# Reading a minibinder's interface with NADH-quinone oxidoreductase

The target was an NADH-quinone oxidoreductase from an unclassified member of candidate division Zixibacteria, and the sequence used may represent a single domain.

Target sequence: MTIEKLKDKIKEKFNLDCQVEVGLVKILVPKESWGTLAEFLRFEAEFNYFSFITAVDRKEKFEMVARVENLEEKTACEFTTEILPNETLSTLSELWEGAVWQEREVFDLFGIKFENHPDLKRILLPEDYTGYPLKKEFPLDKHYEPYR

Starting binder, a helical miniprotein of 71 residues: SKVRRYLRRYDELLGRLAEKSRRTGEYPPPEVIELMRNKQRFLMALRRGEDPEMSPPAIELIERVIRYLNQ

The target's site included strands carrying Phe52, Thr54, Val56 and Val65 amid charged residues, a helical region with Trp101, Glu105, Leu109 and Phe110, and loop residues between Ile123 and Leu134.

All structures and outcomes described here were computed predictions, and none was checked by experiment. Each candidate was made from the current lead, initially the starting binder, and compared with it. Substitutions always refer to the binder.

## The second helix against the target's strands

Met44→Gln/Arg47→Asn was predicted to render the binder far less potent at binding the target than the current lead. The binder's Met44 had rested on target Val56, while its Arg47 had lain against target Val65 and formed salt bridges with Glu63 and Glu78. The candidate could not be placed reliably, so its contacts were unknown. Losing nonpolar surface at both positions was one plausible cause.

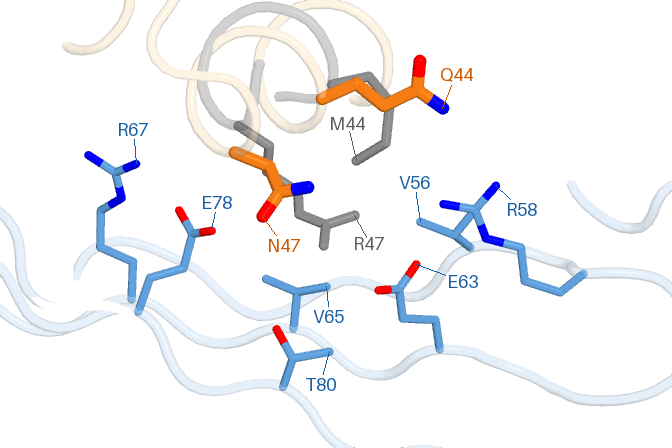
Arg47→Asn and Met44→Gln, overlaid on the lead's pose near target Val56, Glu63, Val65 and Glu78, with old side chains gray, new ones orange and target residues blue. Dashes in these pictures mark polar contacts in a single prediction; a bond that most other predictions lack is treated as absent in the text.

What was modeled next was Arg4→Lys/Arg47→Ala, and it appeared to impair binding. Lysine preserved the contact with target Tyr49 and the salt bridge to Glu69. Alanine kept only a backbone hydrogen bond to target Lys26, and the binder's Gln40 lost its hydrogen bond to target Thr54. Cutting back side chain 47 therefore looked the likelier cause.

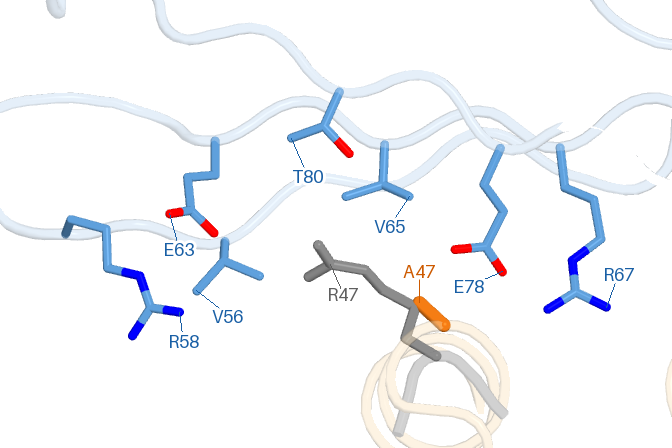
Arg47→Ala beside target Glu63, Val65 and Glu78.

## Along the length of the second helix

With Gly15→Tyr/Ile33→Tyr/Met36→Phe/Lys39→Asn, binding was expected to be far poorer. The new tyrosines reached target Trp101 and Leu125, respectively, but Phe36 lacked methionine's contact with Leu125, and Asn39 gave up the salt bridge to target Glu105. The binder also lost a contact with target Pro126 and a hydrogen bond to the Pro133 backbone. The added rings apparently did not repay these losses.

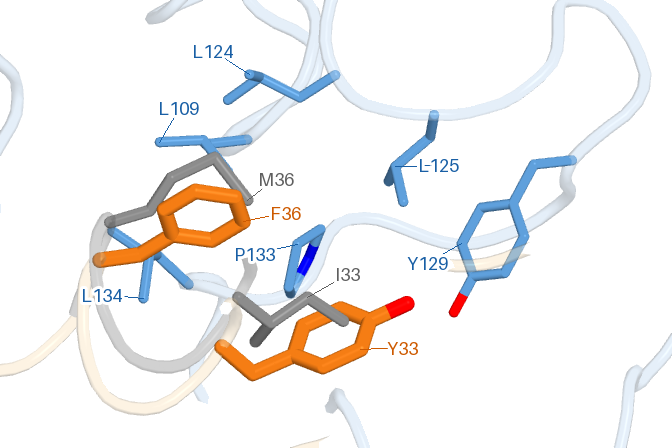
Met36→Phe and Ile33→Tyr among target Leu109, Leu124, Leu125 and Pro133.

When Gly15→Ala/Val32→Arg/Gln40→Arg/Arg47→Gln was made in this binder, predicted binding went down sharply. In the lead, Gly15 and Val32 had only grazed the target, whereas Gln40 had hydrogen-bonded to target Thr54 and the Ala55 backbone. No dependable pose emerged for the candidate. Two new arginines near largely nonpolar surface may have been costly, since burying a charge strips away its water, but the simultaneous change at position 47 prevented a firm attribution.

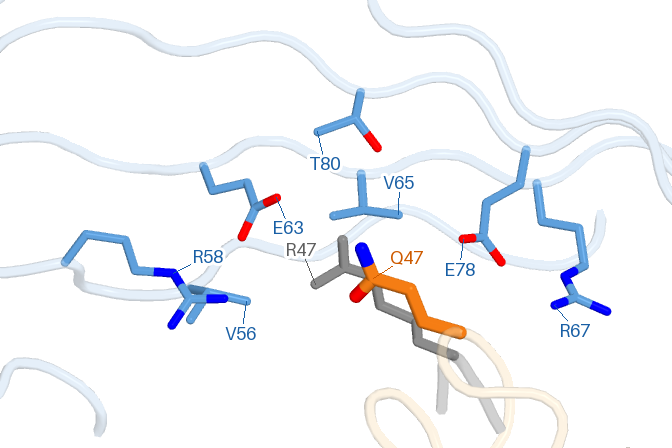
Arg47→Gln, overlaid on the lead's pose near target Glu63, Val65 and Glu78.

What happened to modeled binding with Met44→Trp/Arg47→Thr was that it went down. Tryptophan spread across target Val56, Glu63 and Val65, and threonine touched Phe52 and Val65 in place of making salt bridges. The binder shifted, however, parting its Met36 from target Leu125 and breaking its Gln40 bond to target Thr54. A bulky ring may have gained local contact at the expense of the overall fit.

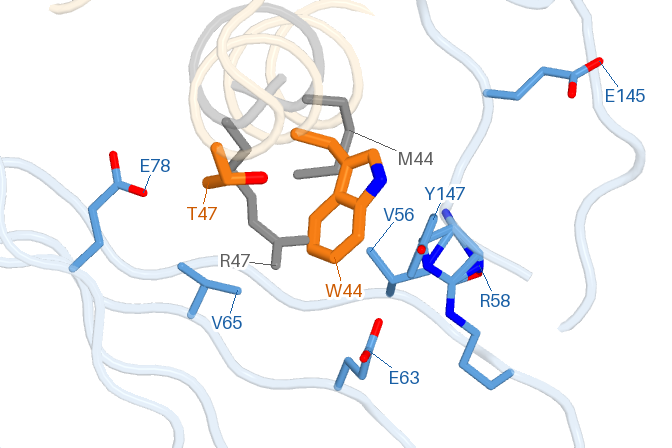
Arg47→Thr and Met44→Trp near target Val56, Glu63, Val65 and Glu78.

Pro28→Leu/Leu43→Gln rendered the binder less potent than the current lead in the prediction. Binder residue 28 moved its contact from target Pro126 to Leu124, while Gln43 lay against target Phe52 and Thr54 as leucine had. Removing proline may have loosened the binder's loop, or the glutamine may have been partly buried without a hydrogen bond to compensate.

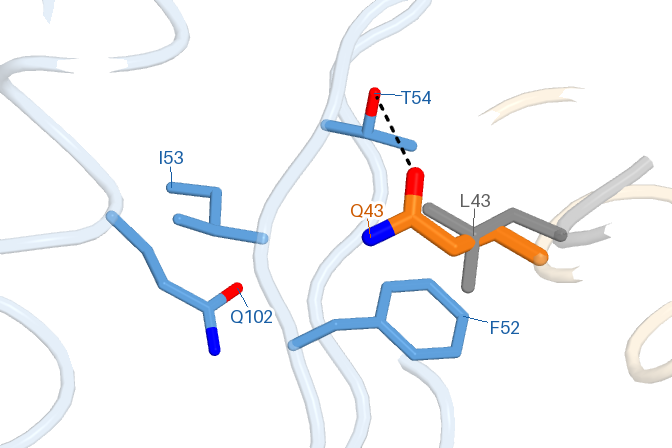
Leu43→Gln against target Phe52 and Thr54.

The next model carried Arg37→Lys/Leu46→Phe, which appeared to weaken binding. Lysine stayed against target Leu134 but lost arginine's hydrogen bond to the Pro133 backbone. Phenylalanine added target Phe52 to an existing contact with Arg67, while the binder's Arg47 lost its backbone bond to target Lys26. The larger ring may have nudged that end of the helix.

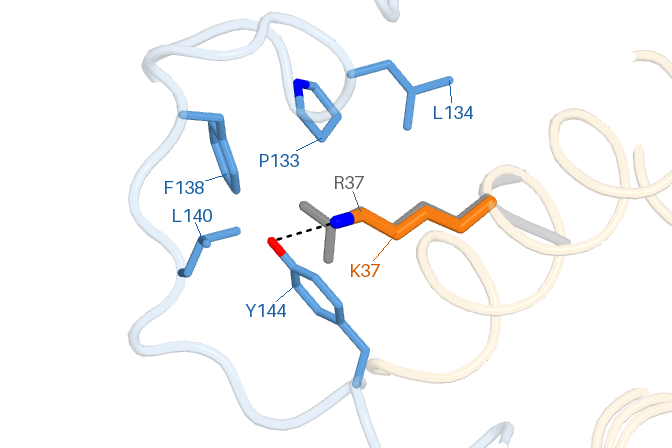
Arg37→Lys beside target Pro133 and Leu134.

## The start of the first helix

Once Arg4→Asn/Lys39→Leu was made, binding was predicted to be far poorer. The binder's Arg4 and Lys39 had formed salt bridges with target Glu69 and Glu105, respectively, and neither replacement carried a charge. Losing these pairings was a reasonable explanation, although the candidate's placement was too uncertain to inspect.

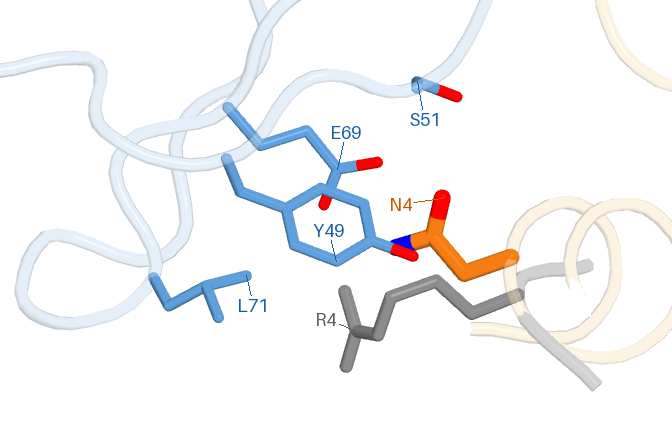
Arg4→Asn, overlaid on the lead's pose near target Tyr49 and Glu69.

Making Lys2→Arg/Arg4→Glu/Arg9→Ile/Glu12→Ala in this binder sent computed binding down. Of these positions, only 4 had steadily touched the target. Glutamate there lost target Tyr49 and put a negative charge beside Glu69, probably turning attraction into repulsion. New contacts with target Leu124 and Leu125 were apparently not enough to compensate.

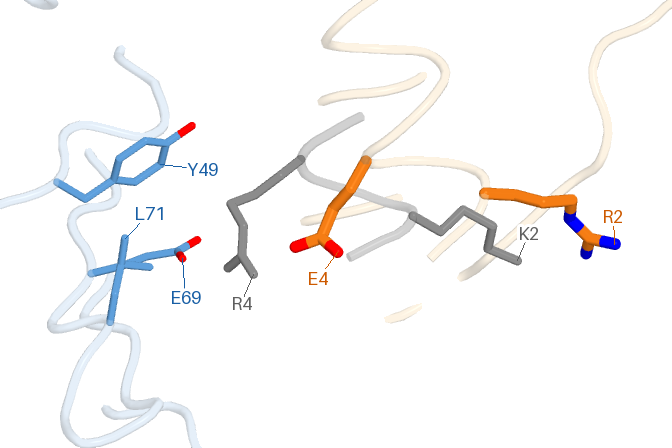
Arg4→Glu and Lys2→Arg, with target Tyr49, Glu69 and Leu71.

What happened with Arg4→Tyr/Arg8→Asn was that predicted binding fell. Tyrosine touched and hydrogen-bonded to target Glu69, but lost the salt bridge and the contact with Tyr49, which the binder's Asn8 only brushed. The backbone bond to target Lys26 also disappeared, so the decline could not be assigned to position 4 alone.

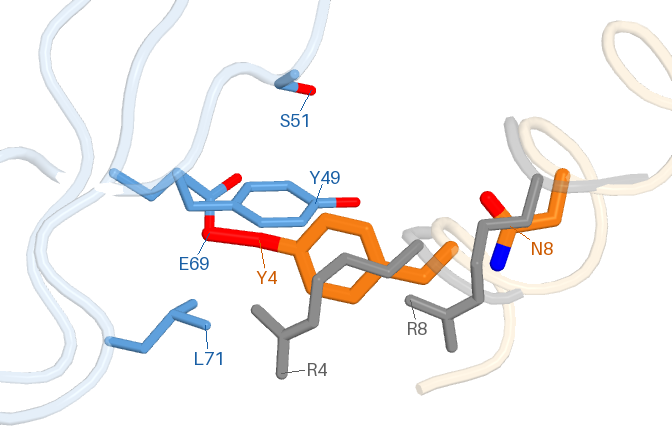
Arg4→Tyr and Arg8→Asn near target Tyr49 and Glu69.

## Around the target's Phe52 and Thr54

Arg41→Glu/Arg47→Met was predicted to render the binder more potent, and this candidate became the current lead. Binder position 41 had no lasting target contact before or after. Methionine gave up the salt bridges to target Glu63 and Glu78, but kept the Lys26 backbone bond and lay across Phe52, Thr54 and Val65. It also removed a positive charge from beside target Arg58. A flexible nonpolar chain seemed to suit this patch, although Glu41 might have contributed through overall charge.

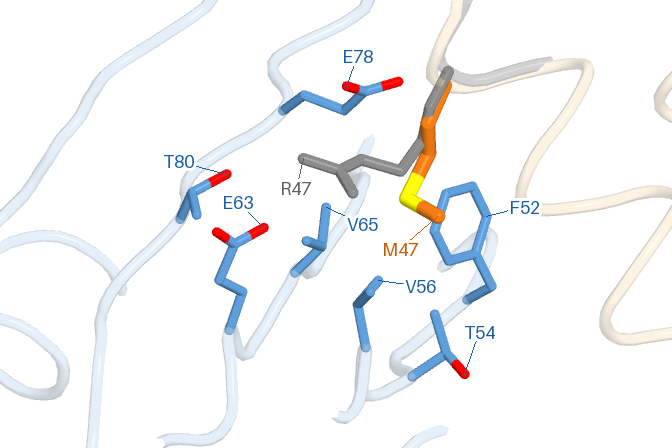
Arg47→Met among target Phe52, Thr54, Val65 and Glu78.

What was modeled on this new lead was Gly15→Phe/Leu43→Tyr, and it appeared to impair binding severely. Phe15 found no steady partner, Tyr43 touched target Phe52 and Thr54 as leucine had, and the binder's Leu46 lost target Arg67. Crowding by the tyrosine was possible, but the contacts did not explain so large a drop.

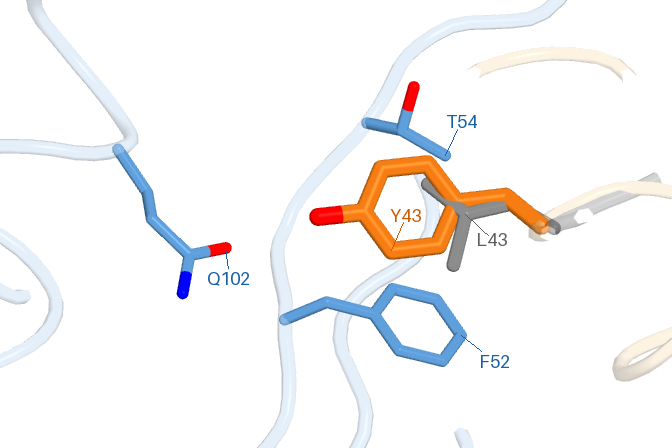
Leu43→Tyr beside target Phe52, Thr54 and Gln102.

With Pro29→Val/Leu43→Gln, binding was expected to be better, and both substitutions were carried forward. Where proline had made no stable contact, valine met Leu125, Pro126 and Tyr129 in the target's loop. The binder's Tyr27 and Val32 also gained contacts on that loop, though its Pro28 lost one. Gln43 kept leucine's partners and added a hydrogen bond to target Thr54. The same glutamine had lacked that bond in an earlier, losing candidate, so either its value depended on context or Val29 supplied the gain.

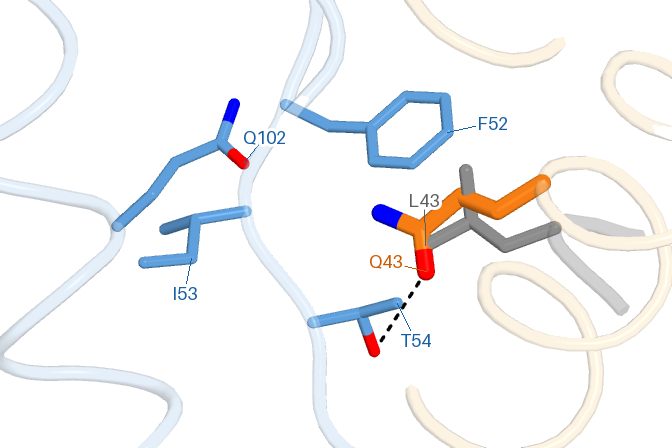
Leu43→Gln with target Phe52, Ile53, Thr54 and Gln102.

## The target's helical region

When Lys2→Arg/Arg9→Tyr/Gly15→Leu/Gln40→Ile was made, predicted binding went up, and all four substitutions passed into the current lead. Binder positions 2 and 9 still made no steady target contact. Leu15 settled against target Trp101, which glycine had scarcely reached, and the binder's Asp11 joined it there. Ile40 exchanged hydrogen bonds to target Thr54 and Ala55 for contact with Phe110. Covering these aromatic residues probably helped, because burying nonpolar surface is favorable, whereas interface hydrogen bonds partly just replace bonds to water. The individual contributions were not separated.

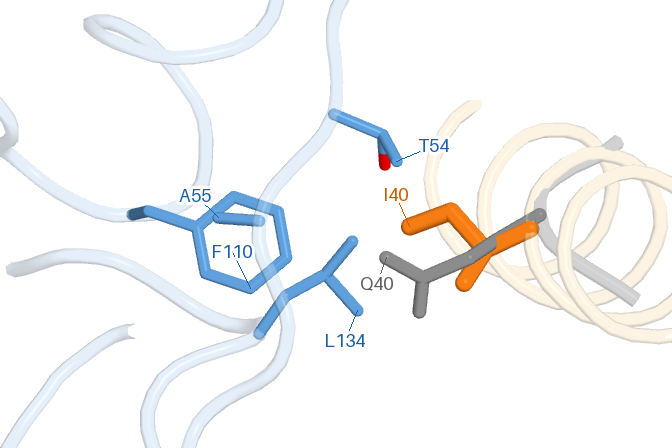
Gln40→Ile near target Thr54, Ala55, Phe110 and Leu134.

What happened to computed binding with Arg8→Trp/Ala18→Phe/Tyr27→Phe/Met36→His was that it dropped steeply. All four positions kept their partners, and histidine even added a hydrogen bond to target Glu105, so the contacts offered no clear explanation. A polar ring may have sat poorly against target Leu109 and Leu124, or the binder's Phe18 may have crowded target Ile123.

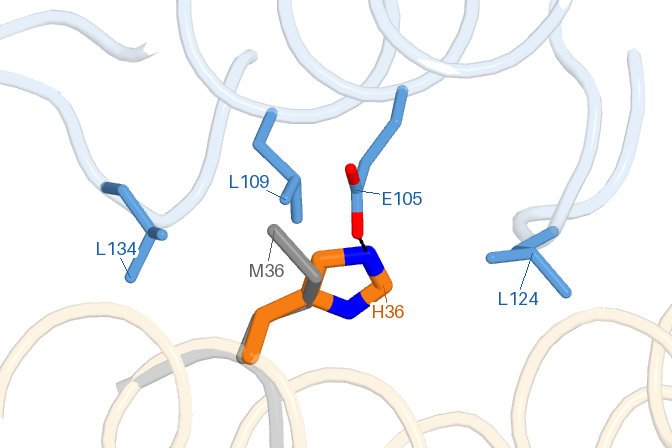
Met36→His among target Glu105, Leu109 and Leu124.

Leu15→Phe/Glu34→Gln/Ile59→Arg/Tyr68→Phe was predicted to leave the binder about as potent as the current lead, which was retained. Phenylalanine covered target Trp101 as leucine had, and the other positions made no consistent target contact. This tolerance suggested that the earlier loss with Phe15 had owed more to its companion Tyr43, although the surrounding binder had since changed.

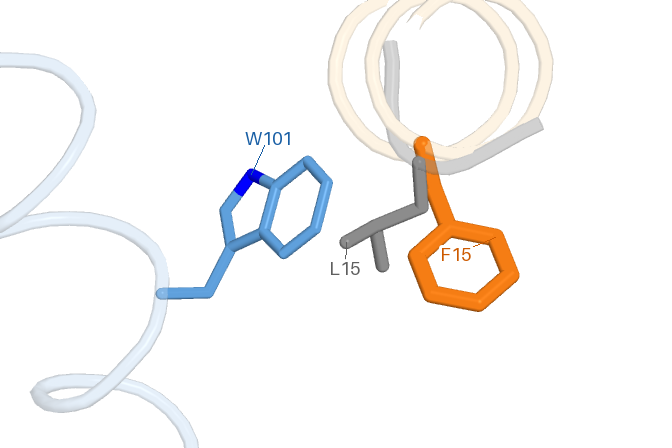
Leu15→Phe against target Trp101.

## Charged residues around the site

The next model carried Arg4→Ser/Met47→Val, which appeared to leave binding essentially unaffected, so the lead stood. Serine lost the salt bridge to target Glu69 but also removed a like charge from beside Arg67, and these effects may have offset each other. Valine kept the backbone bond to target Lys26 and the contact with Glu78 while losing Phe52 and Val65. In this background, neither the salt bridge nor methionine's full reach seemed essential.

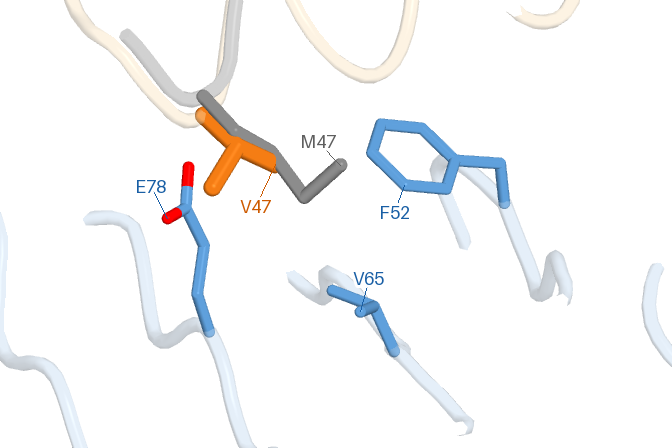
Met47→Val near target Phe52, Val65 and Glu78.

With Arg8→Ala/Asp11→Asn/Pro57→Glu/Ile62→Val, binding was expected to be comparable, and the candidate was not adopted. Asn11 stayed against target Trp101 and removed a negative charge near Glu105, without evident net benefit. The binder's Arg8 had only skimmed target Tyr49, and its positions 57 and 62, on the third helix, had no steady target partners.

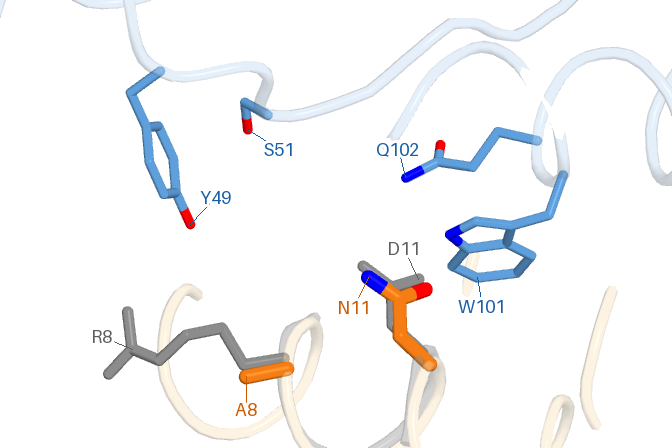
Asp11→Asn and Arg8→Ala near target Tyr49 and Trp101.

## The interface as a whole

The best design combined Lys2→Arg/Arg9→Tyr/Gly15→Leu/Pro29→Val/Gln40→Ile/Arg41→Glu/Leu43→Gln/Arg47→Met. It was predicted to bind far better than the starting binder, and its interface was modeled with confidence.

Final sequence: SRVRRYLRYYDELLLRLAEKSRRTGEYPVPEVIELMRNKIEFQMALMRGEDPEMSPPAIELIERVIRYLNQ

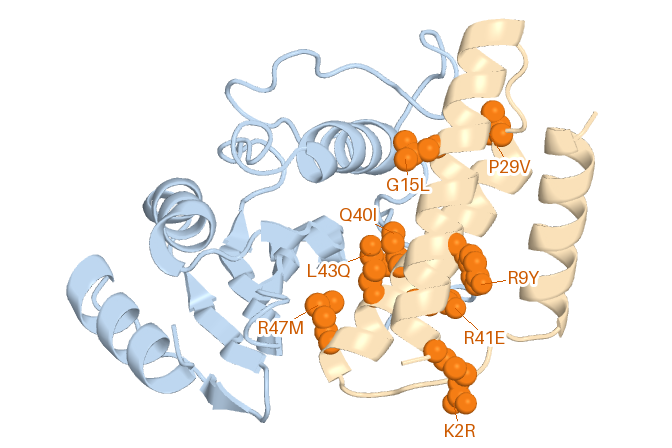
The whole final complex, with the target pale blue, the binder pale orange and side chains that differ from the start as orange spheres.

The predictions favored a binder that covered the target's nonpolar patches with moderately sized hydrophobic side chains: Leu15 on target Trp101, Val29 on the target loop around Pro126, Ile40 on target Phe110, and Met47 on target Phe52 and Val65. Phenylalanine at 15 and valine at 47 were tolerated. The best design also kept Tyr27 on that loop, Met36 on target Leu109 and Leu124, and Met44 on target Val56. Its polar links included Lys39 paired with target Glu105 and Gln43 bonded to target Thr54.

The predictions disfavored candidates that removed the charge at binder position 39, put alanine or a polar neutral residue at 47, introduced arginines at 32 and 40, or placed rings at 36, 43, 44 or 46. An acid at position 4 also accompanied a loss, though serine there was tolerated. Because every substitution came with others, these preferences were inferences from combinations. Together they favored well-fitted nonpolar contact supported by a few matched polar pairs, while extra bulk or an extra hydrogen bond was no assurance of better predicted binding.